# A nanobody at the helical face of a FAS1-like dehydratase domain

A helix-borne phenylalanine is the landmark of this site on a FAS1-like dehydratase domain-containing protein from a Dehalococcoidia bacterium. Its neighbors are largely hydrophobic, with charged residues among them and a strand surface alongside.

Target sequence: MSEKPIISDEFKDKTGVALELGVYEIEKGMLQKFARAIDDPNPLWETIAPPIFIVTIGGEQFGEKLITPMFQDGLLHGSTELEFFQPVRPGDKITVTGKIASIRERSRMAFVTFEISYTNQKHELVARCQQTMIAYHTEKAKND

Starting nanobody (VHH): EVQLVESGGGLVQAGGSLRLSCVASGISLSYNVLAWYRQPPGNERDWVATIVMFFRFYADSVKGRFTVSRDNAKNTLYLQMNSLEPEDTATYYCWDFNKDIWGQGTLVTVSS

Backbone model:
């Protein structure tokens, strides 16, 4: 009797394989709107992006291409780590790529860490995000 | 077509807690930049909290007492409000940065 795996082998085989999530041109208007959204009036944000801005791009594609196909049941956010290497400015074109960095199954849970990389038009890494999700089956609550 | 609907407001005594919900229809809230604002009676709308992915930002007046969170499976944004004070009395609105749309608001009244 095999139990249904929380993460299908298809995704385990794709660990380490980068997927392009999109290419985004950074506009001054985007930065101004974002600064208002976090109530940060620093005039520097007119000329460079606040570091955290980078995570606002590519999220829909990350959800559609990596999260939704992989997780069919219970899902929790475990952690997010973000590293910044270079400033982002209006006019930059940022390529967002995502990959499964690791899958660890323990008991009735799977810990899936994604790595999201942000690179500019000069092929330089400007930021990196590691996001860990925790997947589990919800069916057992019904039988208790 | 896109709507945000807040709920969970009401009357609560000072020191109490309340959890607000903002449910979206017609759009996914996953990975959007979402915020809570509040409008005290007779005043302008003030920023309360913003969630960017899983990063959370708070106005100084609510830090340590309020927590913003998101449940992507339920397409819902939450605001957990603890240690409530009469100054927290306001209509609370959720806002989606990406679509620039607001909910209709839910009234919170904190009595002394």
């Amino acid at each position: 009797m095999s139990e249904k795996p929380i993460i299908s082998d298809e995704f385990k085989d794709k660990t380490g394989v980068a997927l392009e999530l999109g290419v985004y041109e950074i506009e001054k208007g985007m930065l101004q709107k974002f600064a208002r959204a976090i109530d940060d009036p620093n005039p520097l944000w007119e000329t460079i992006a606040p570091p955290i801005f980078i995570v606002t791009i590519g999220g829909e594609q990350f959800g559609e291409k990596l999260i939704t196909p992989m997780f069919q049941d219970g899902l929790l956010h475990g952690s997010t780590e973000l590293e910044f290497f270079q400033p982002v400015r209006p006019g930059d074109k940022i390529t967002v790529t995502g990959k499964i960095a690791s899958i660890r199954e323990r008991s009735r849970m799977a810990f899936v860490t994604f790595e999201i990389s942000y690179t500019n038009q000069k092929h330089e890494l400007v930021a990196r995000c590691q996001q860990t999700m925790i997947a589990y089956h919800t069916e057992k609550a019904k039988n208790d | 077509e896109v709507q945000l609907v807040e709920s969970g407001g009401g009357l609560v005594q000072a020191g109490g807690s309340l959890r607000l919900s903002c449910v979206a229809s017609g759009i996914s809230l996953s990975y959007n930049v979402l915020a809570w604002y509040r409008q005290p009676p007779g005043n302008e709308r003030d920023w309360v909290a913003t969630i960017v992915m899983f990063f959370r930002f708070y106005a100084d007046s609510v830090k340590g007492r309020f927590t913003v969170s998101r449940d992507n499976a339920k397409n819902t944004l939450y605001l957990q409000m603890n240690s409530l004070e009469p100054e927290d009395t306001a209509t609370y609105y959720c806002w989606d940065f990406n679509k620039d749309i607001w909910g209709q608001g839910t009234l919170v009244t904190v009595s002394s």

All structures and outcomes here are computed, and none has been measured. Numbering runs sequentially along each chain and follows no antibody scheme. Substitutions always belong to the binder.

The landmark is the target's F34. At the outset, binder residues V52 in CDR2 and F97 in CDR3 both rest against it, while Y31 in CDR1 lies along the target's helical stretch from G59 to I67.

## The face around F34 and the adjoining strands

Here is the call for Y31->H + V52->L + F57->M + F97->D: predicted binding is down from the starting design. The model cannot place this binder with confidence, so its new contacts are unknown. The set removes rings from several hydrophobic contacts, including binder F57 against target I38 and I52, but no single substitution can be blamed.

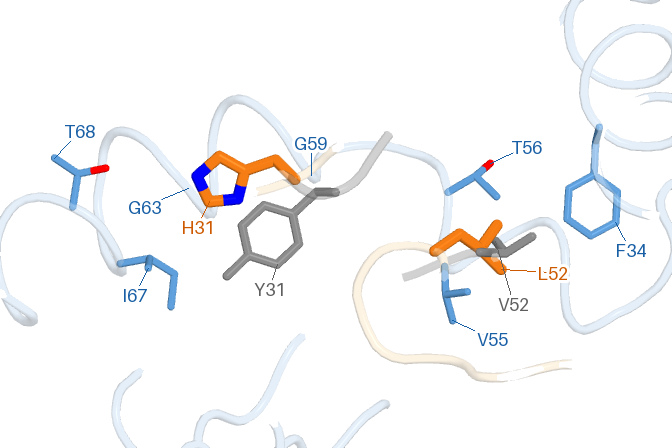
Y31->H and V52->L near target F34, T56 and I67, with old side chains in gray, new ones in orange and target residues in blue. Dashes in these pictures mark polar contacts in a single prediction; the description keeps to bonds found in a majority of the models.

Introduce F97->D + N98->E into CDR3 and what you get is a predicted decline in binding, again without a reliable pose. Binder F97 had packed against target K33 and F34, whereas N98 had no stable partner. Trading a ring for charge on a hydrophobic surface is a plausible cost.

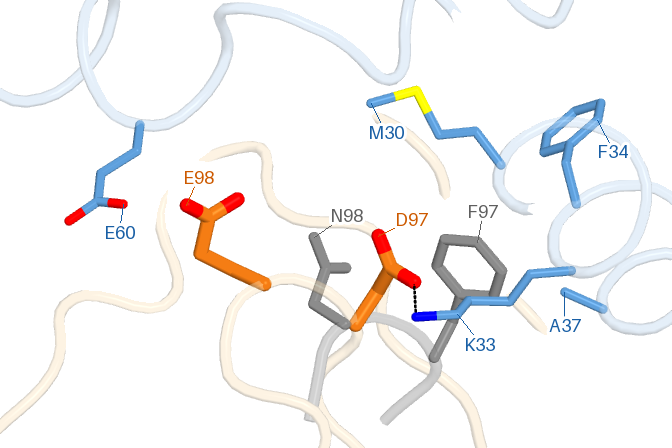
F97->D and N98->E with target M30, K33, F34, A37 and E60.

With F55->N, the binder is expected to bind the target about as before. The CDR2 phenylalanine touched target I52, T80 and L82, and asparagine keeps only I52. The strand contacts at this position appear dispensable, but nothing is gained and F55 stays.

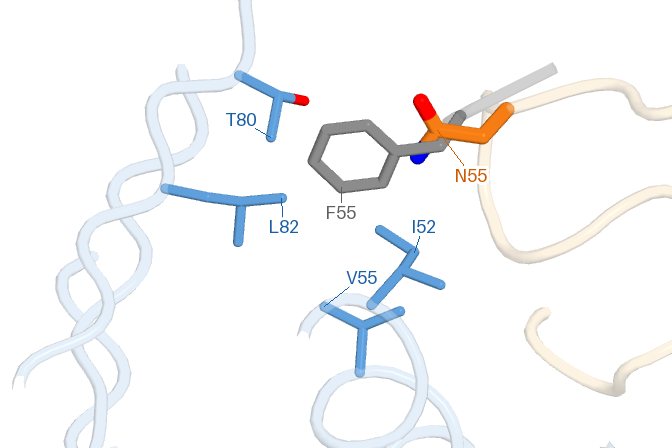
F55->N with target I52, V55, T80 and L82.

From what the model says, Y31->S + V52->F + M53->L + F55->N likely diminishes binding. No dependable pose emerges. Since F55->N is tolerated alone, suspicion falls on the others: a lost CDR1 ring, added bulk beside target F34, or a branched residue replacing the methionine against target V55 and Q131.

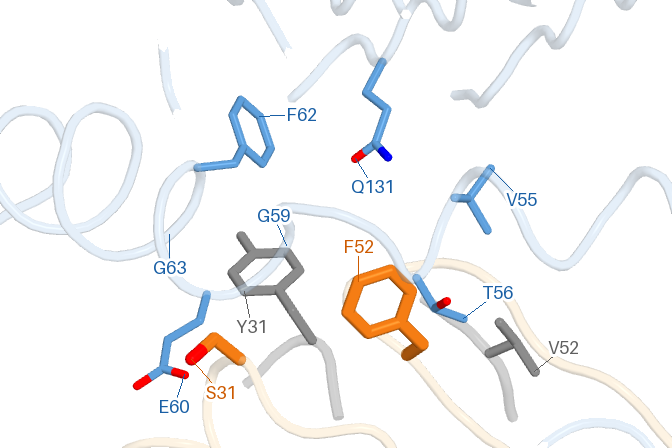
Y31->S and V52->F near target V55, T56, F62 and G63.

Against the target, the V33->Y + W95->E variant is predicted to perform worse than the best design so far. Binder V33 had touched target T56, and W95 had covered target A37. Crowding at the first and a poorly solvated charge at the second are possible, though the placement is too uncertain to tell.

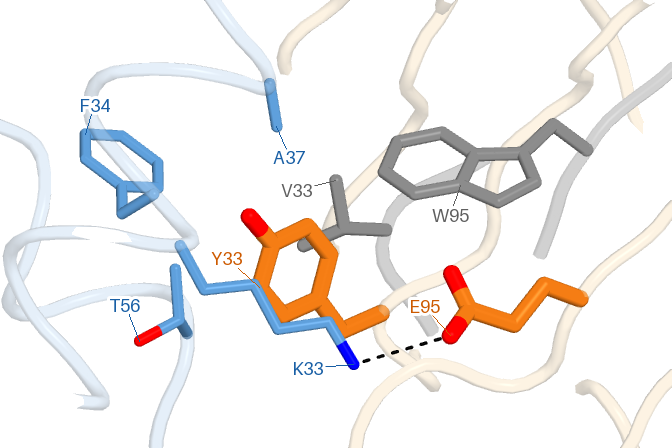
V33->Y and W95->E with target K33, F34, A37 and T56.

For Y31->F + F54->L + F57->Q + F97->L, the computed call is that binding is down, with the pose unresolved. Most of these substitutions remove aromatic rings, including binder F54 from target H77, Q131 and M133. Leucine preserves hydrophobicity, but may not reproduce a ring's broad contact. The starting design still stands.

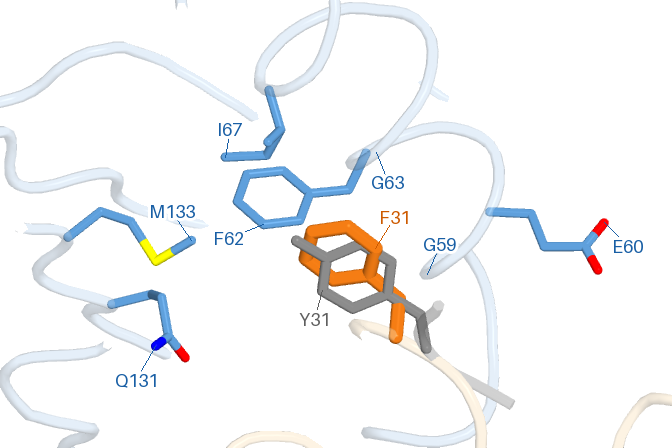
Y31->F near target F62, G63, I67, Q131 and M133.

## The surface from T56 to I67

Introduce N98->Y and the model gives an improvement in binding. Where the CDR3 asparagine had no lasting contact, tyrosine packs against target T56 and hydrogen-bonds to its backbone. An idle position now appears to contribute both surface and a polar anchor, and Y98 is carried forward.

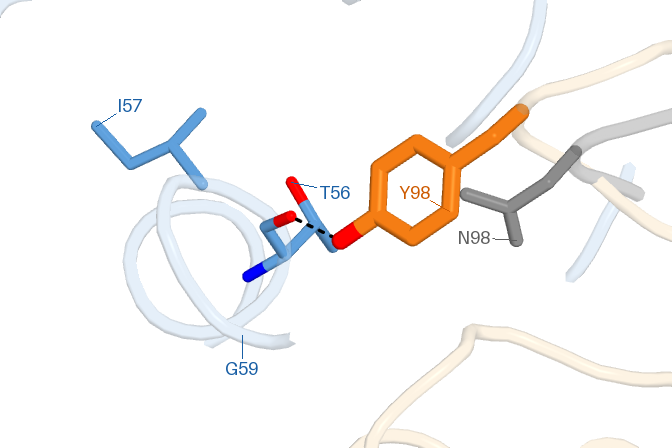
N98->Y with target T56, I57 and G59.

Given S30->F, the binder is predicted to bind as before. The CDR1 serine only grazed target G59 and E60, and phenylalanine reaches target I67. This modest hydrophobic contact is apparently not enough, so serine remains.

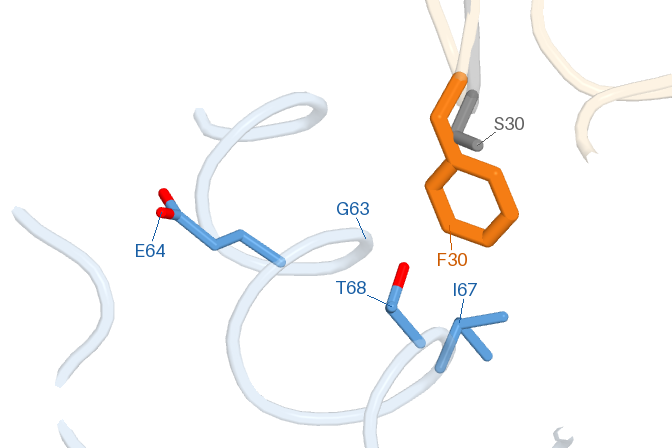
S30->F with target G63, E64, I67 and T68.

The model suggests that Y31->W + V52->M + M53->F + F97->W likely diminishes binding. Binder M52 extends from target F34 to I52, V55 and T56, and binder F53 trades target Q131 for V55. However, W31 loses target G59, and W97 loses the backbone hydrogen bond to target K33. Those losses may matter; in any case, general enlargement does not pay.

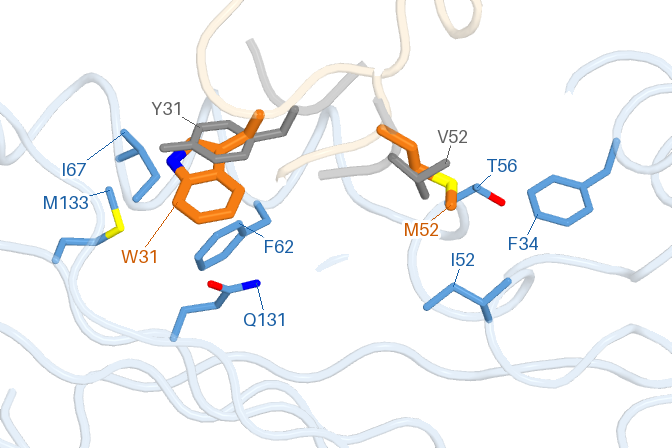
Y31->W and V52->M near target F34, I52, T56, F62 and I67.

The Y98->W variant performs better in the model than the best design so far. Tryptophan keeps tyrosine's packing and backbone hydrogen bond at target T56, and also reaches target Y24, M30, F53 and I57. The larger indole seems to fill a hydrophobic recess that tyrosine only approached. Elsewhere, binder V33 gains target F34 while binder F54 loses target M133. W98 is kept.

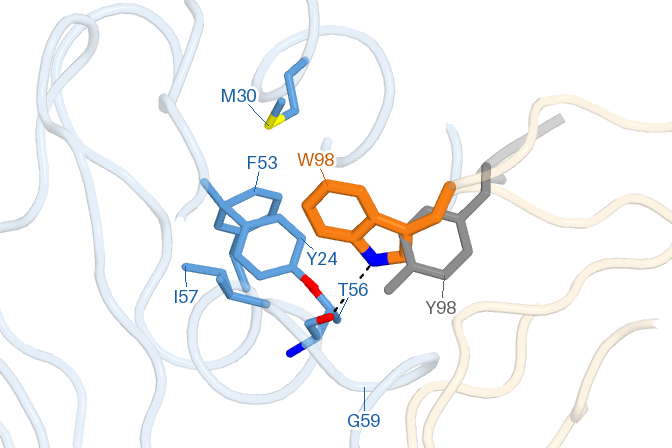
Y98->W with target Y24, M30, F53, T56, I57 and G59.

The call for S30->F + Y31->N is that predicted binding is up. By this stage, binder Y31 lies against target F62, I67, Q131 and M133. F30 takes over that patch and also touches G63, while N31 hydrogen-bonds to target Q131. Because S30->F made no difference beside tyrosine, a reasonable inference is that shrinking residue 31 makes room for the ring, although residue 98 has also changed since then. Both substitutions are retained.

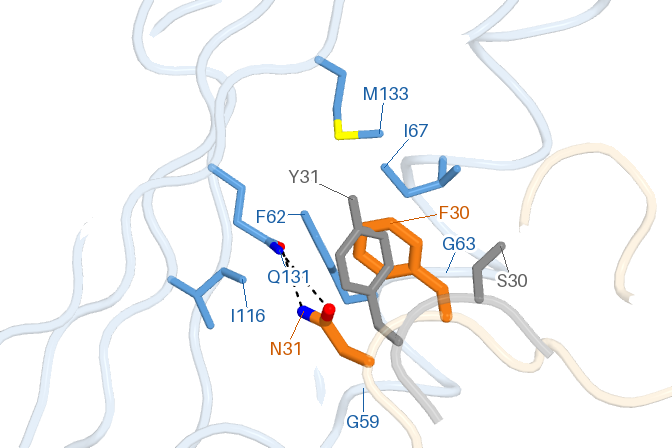
S30->F and Y31->N near target F62, G63, I67, Q131 and M133.

Introduce S28->N + F30->S + M53->L + W98->E and a steep decline in binding is predicted. Binder S30 abandons most of the patch the ring covered, and E98 gives up the tryptophan's packing while bringing negative charge close to target E60. L53 still touches target V55, and N28 adds hydrogen bonds to target T68 and the G63 backbone. The lost rings and the repulsion are the likeliest causes.

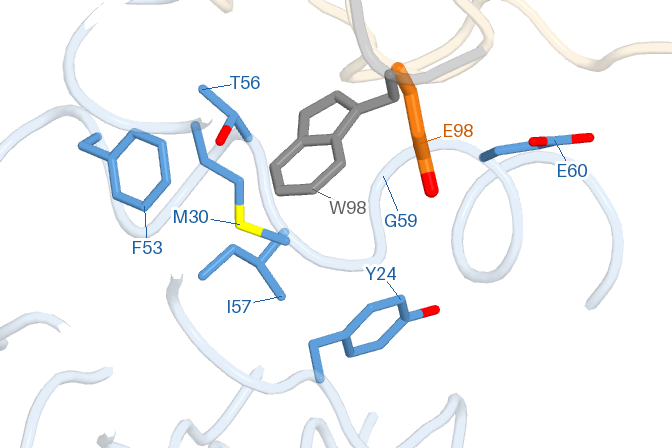
W98->E near target M30, F53, T56, I57 and E60.

## The helix from K33 to A37

Carrying W95->Q, the binder is expected to bind the target far less readily. The CDR3 tryptophan lay across target K33 and A37, and glutamine finds no steady partner. Binder F97 also loses target M30 and F53, and binder V33 loses F34. This single substitution suggests that W95 supports the neighboring packing as well as its own.

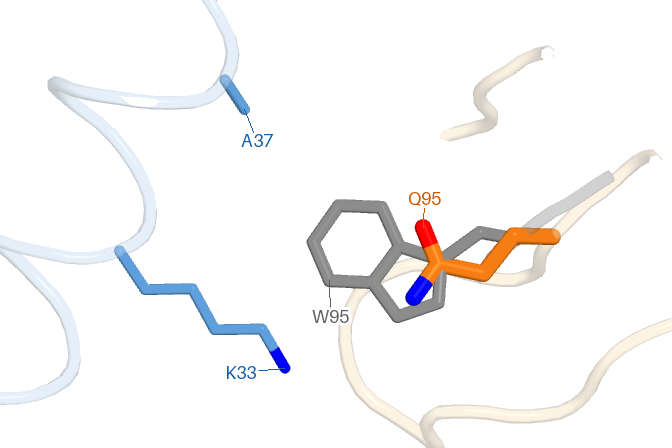
W95->Q with target K33 and A37.

By the model's account, V52->F likely weakens binding. The ring keeps valine's contacts with target F34 and I52 and adds T56, but binder T50 and W95 both lose their packing on target A37. Extra bulk here probably pushes the neighbors out of place, consistent with the poorer results of the earlier sets that enlarged this residue.

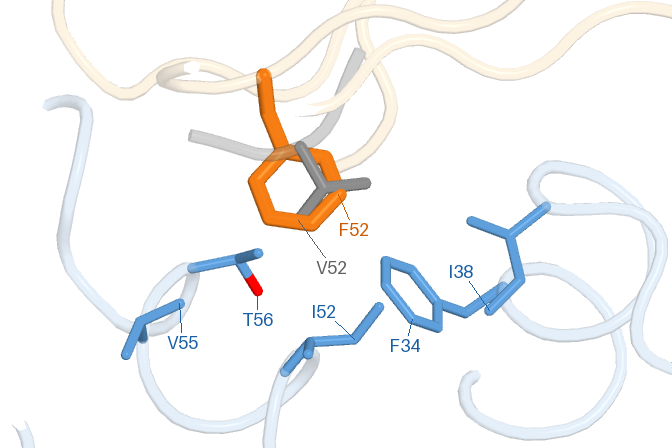
V52->F with target F34, I38, I52, V55 and T56.

The V33->I + T50->S + F97->I + K99->Y variant is modelled as far worse than the best design so far. Binder I33 keeps valine's contacts, and S50 keeps the hydrogen bond to the target A37 backbone but not the packing. I97 retains only target K33, losing M30, F34 and F53, while Y99 replaces a salt bridge to target E60 with a hydrogen bond and packing. Binder W98 also leaves target T56. The changes at 97 and 99 look costliest, though neither is isolated.

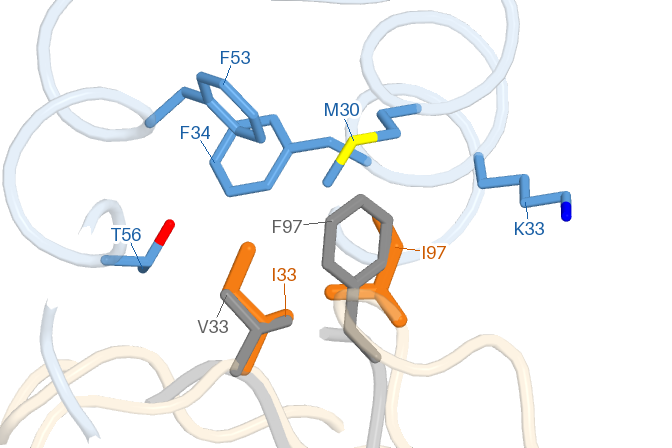
F97->I and V33->I with target M30, K33, F34, F53 and T56.

## The polar rim at E64 and T68

For S28->N + N32->G + V33->I + R56->K, the prediction is that binding is up. Binder N28 keeps serine's contacts with target E60 and G63, adds E64, and hydrogen-bonds to T68 and the G63 backbone. I33 extends from target F34 and T56 to F53. G32 merely brushes target T56, and binder residue 56 has no steady contact before or after. The whole set is carried forward.

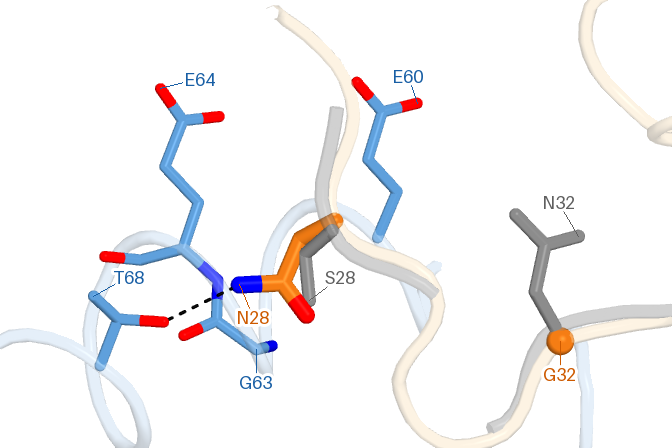
S28->N and N32->G with target E60, G63, E64 and T68.

Introduce the reversion N28->S and there is essentially no shift in predicted binding. Serine keeps target E60 and G63 but loses E64 and the hydrogen bonds. The preceding gain therefore probably comes from the other substitutions, perhaps the fuller packing of I33 or the backbone freedom of G32. N28 stays.

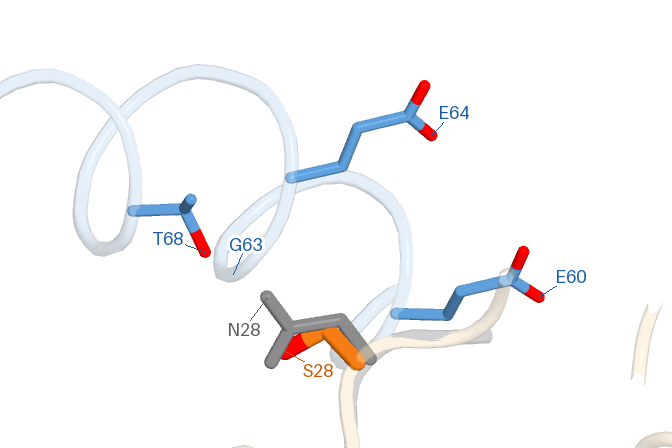
N28->S with target E60, G63, E64 and T68.

## What the site asks of a binder

The best design overall carries S28->N + S30->F + Y31->N + N32->G + V33->I + R56->K + N98->W. It is predicted to bind far better than the starting nanobody, with a confidently modelled interface.

Final sequence: EVQLVESGGGLVQAGGSLRLSCVASGINLFNGILAWYRQPPGNERDWVATIVMFFKFYADSVKGRFTVSRDNAKNTLYLQMNSLEPEDTATYYCWDFWKDIWGQGTLVTVSS

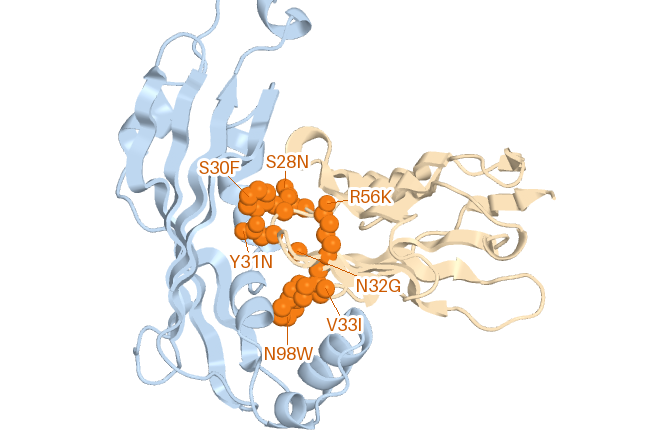
The whole final complex, with the target in pale blue, the binder in pale orange and side chains that differ from the start as orange spheres.

The predictions favor an aromatic core in CDR3: W95 over target K33 and A37, F97 against target M30, F34 and F53, and W98 against target M30, F53 and I57. The evidence is most direct at 95 and 98, where single substitutions change the outcome. Beside this core, binder K99 complements target E60.

In CDR1, they favor a ring at 30 against target F62, I67 and M133, paired with a small polar residue at 31 facing target Q131. Near target F34, compact aliphatic residues fit, with valine at binder position 52 and valine or isoleucine at 33. Binder positions 28 and 55 tolerate the alternatives tried.

The changes to avoid, by these predictions, are stripping the core rings, placing acidic residues at 95, 97 or 98, and adding bulk at 52. Extra contacts appear to help most when they fill unused space without displacing a neighbor.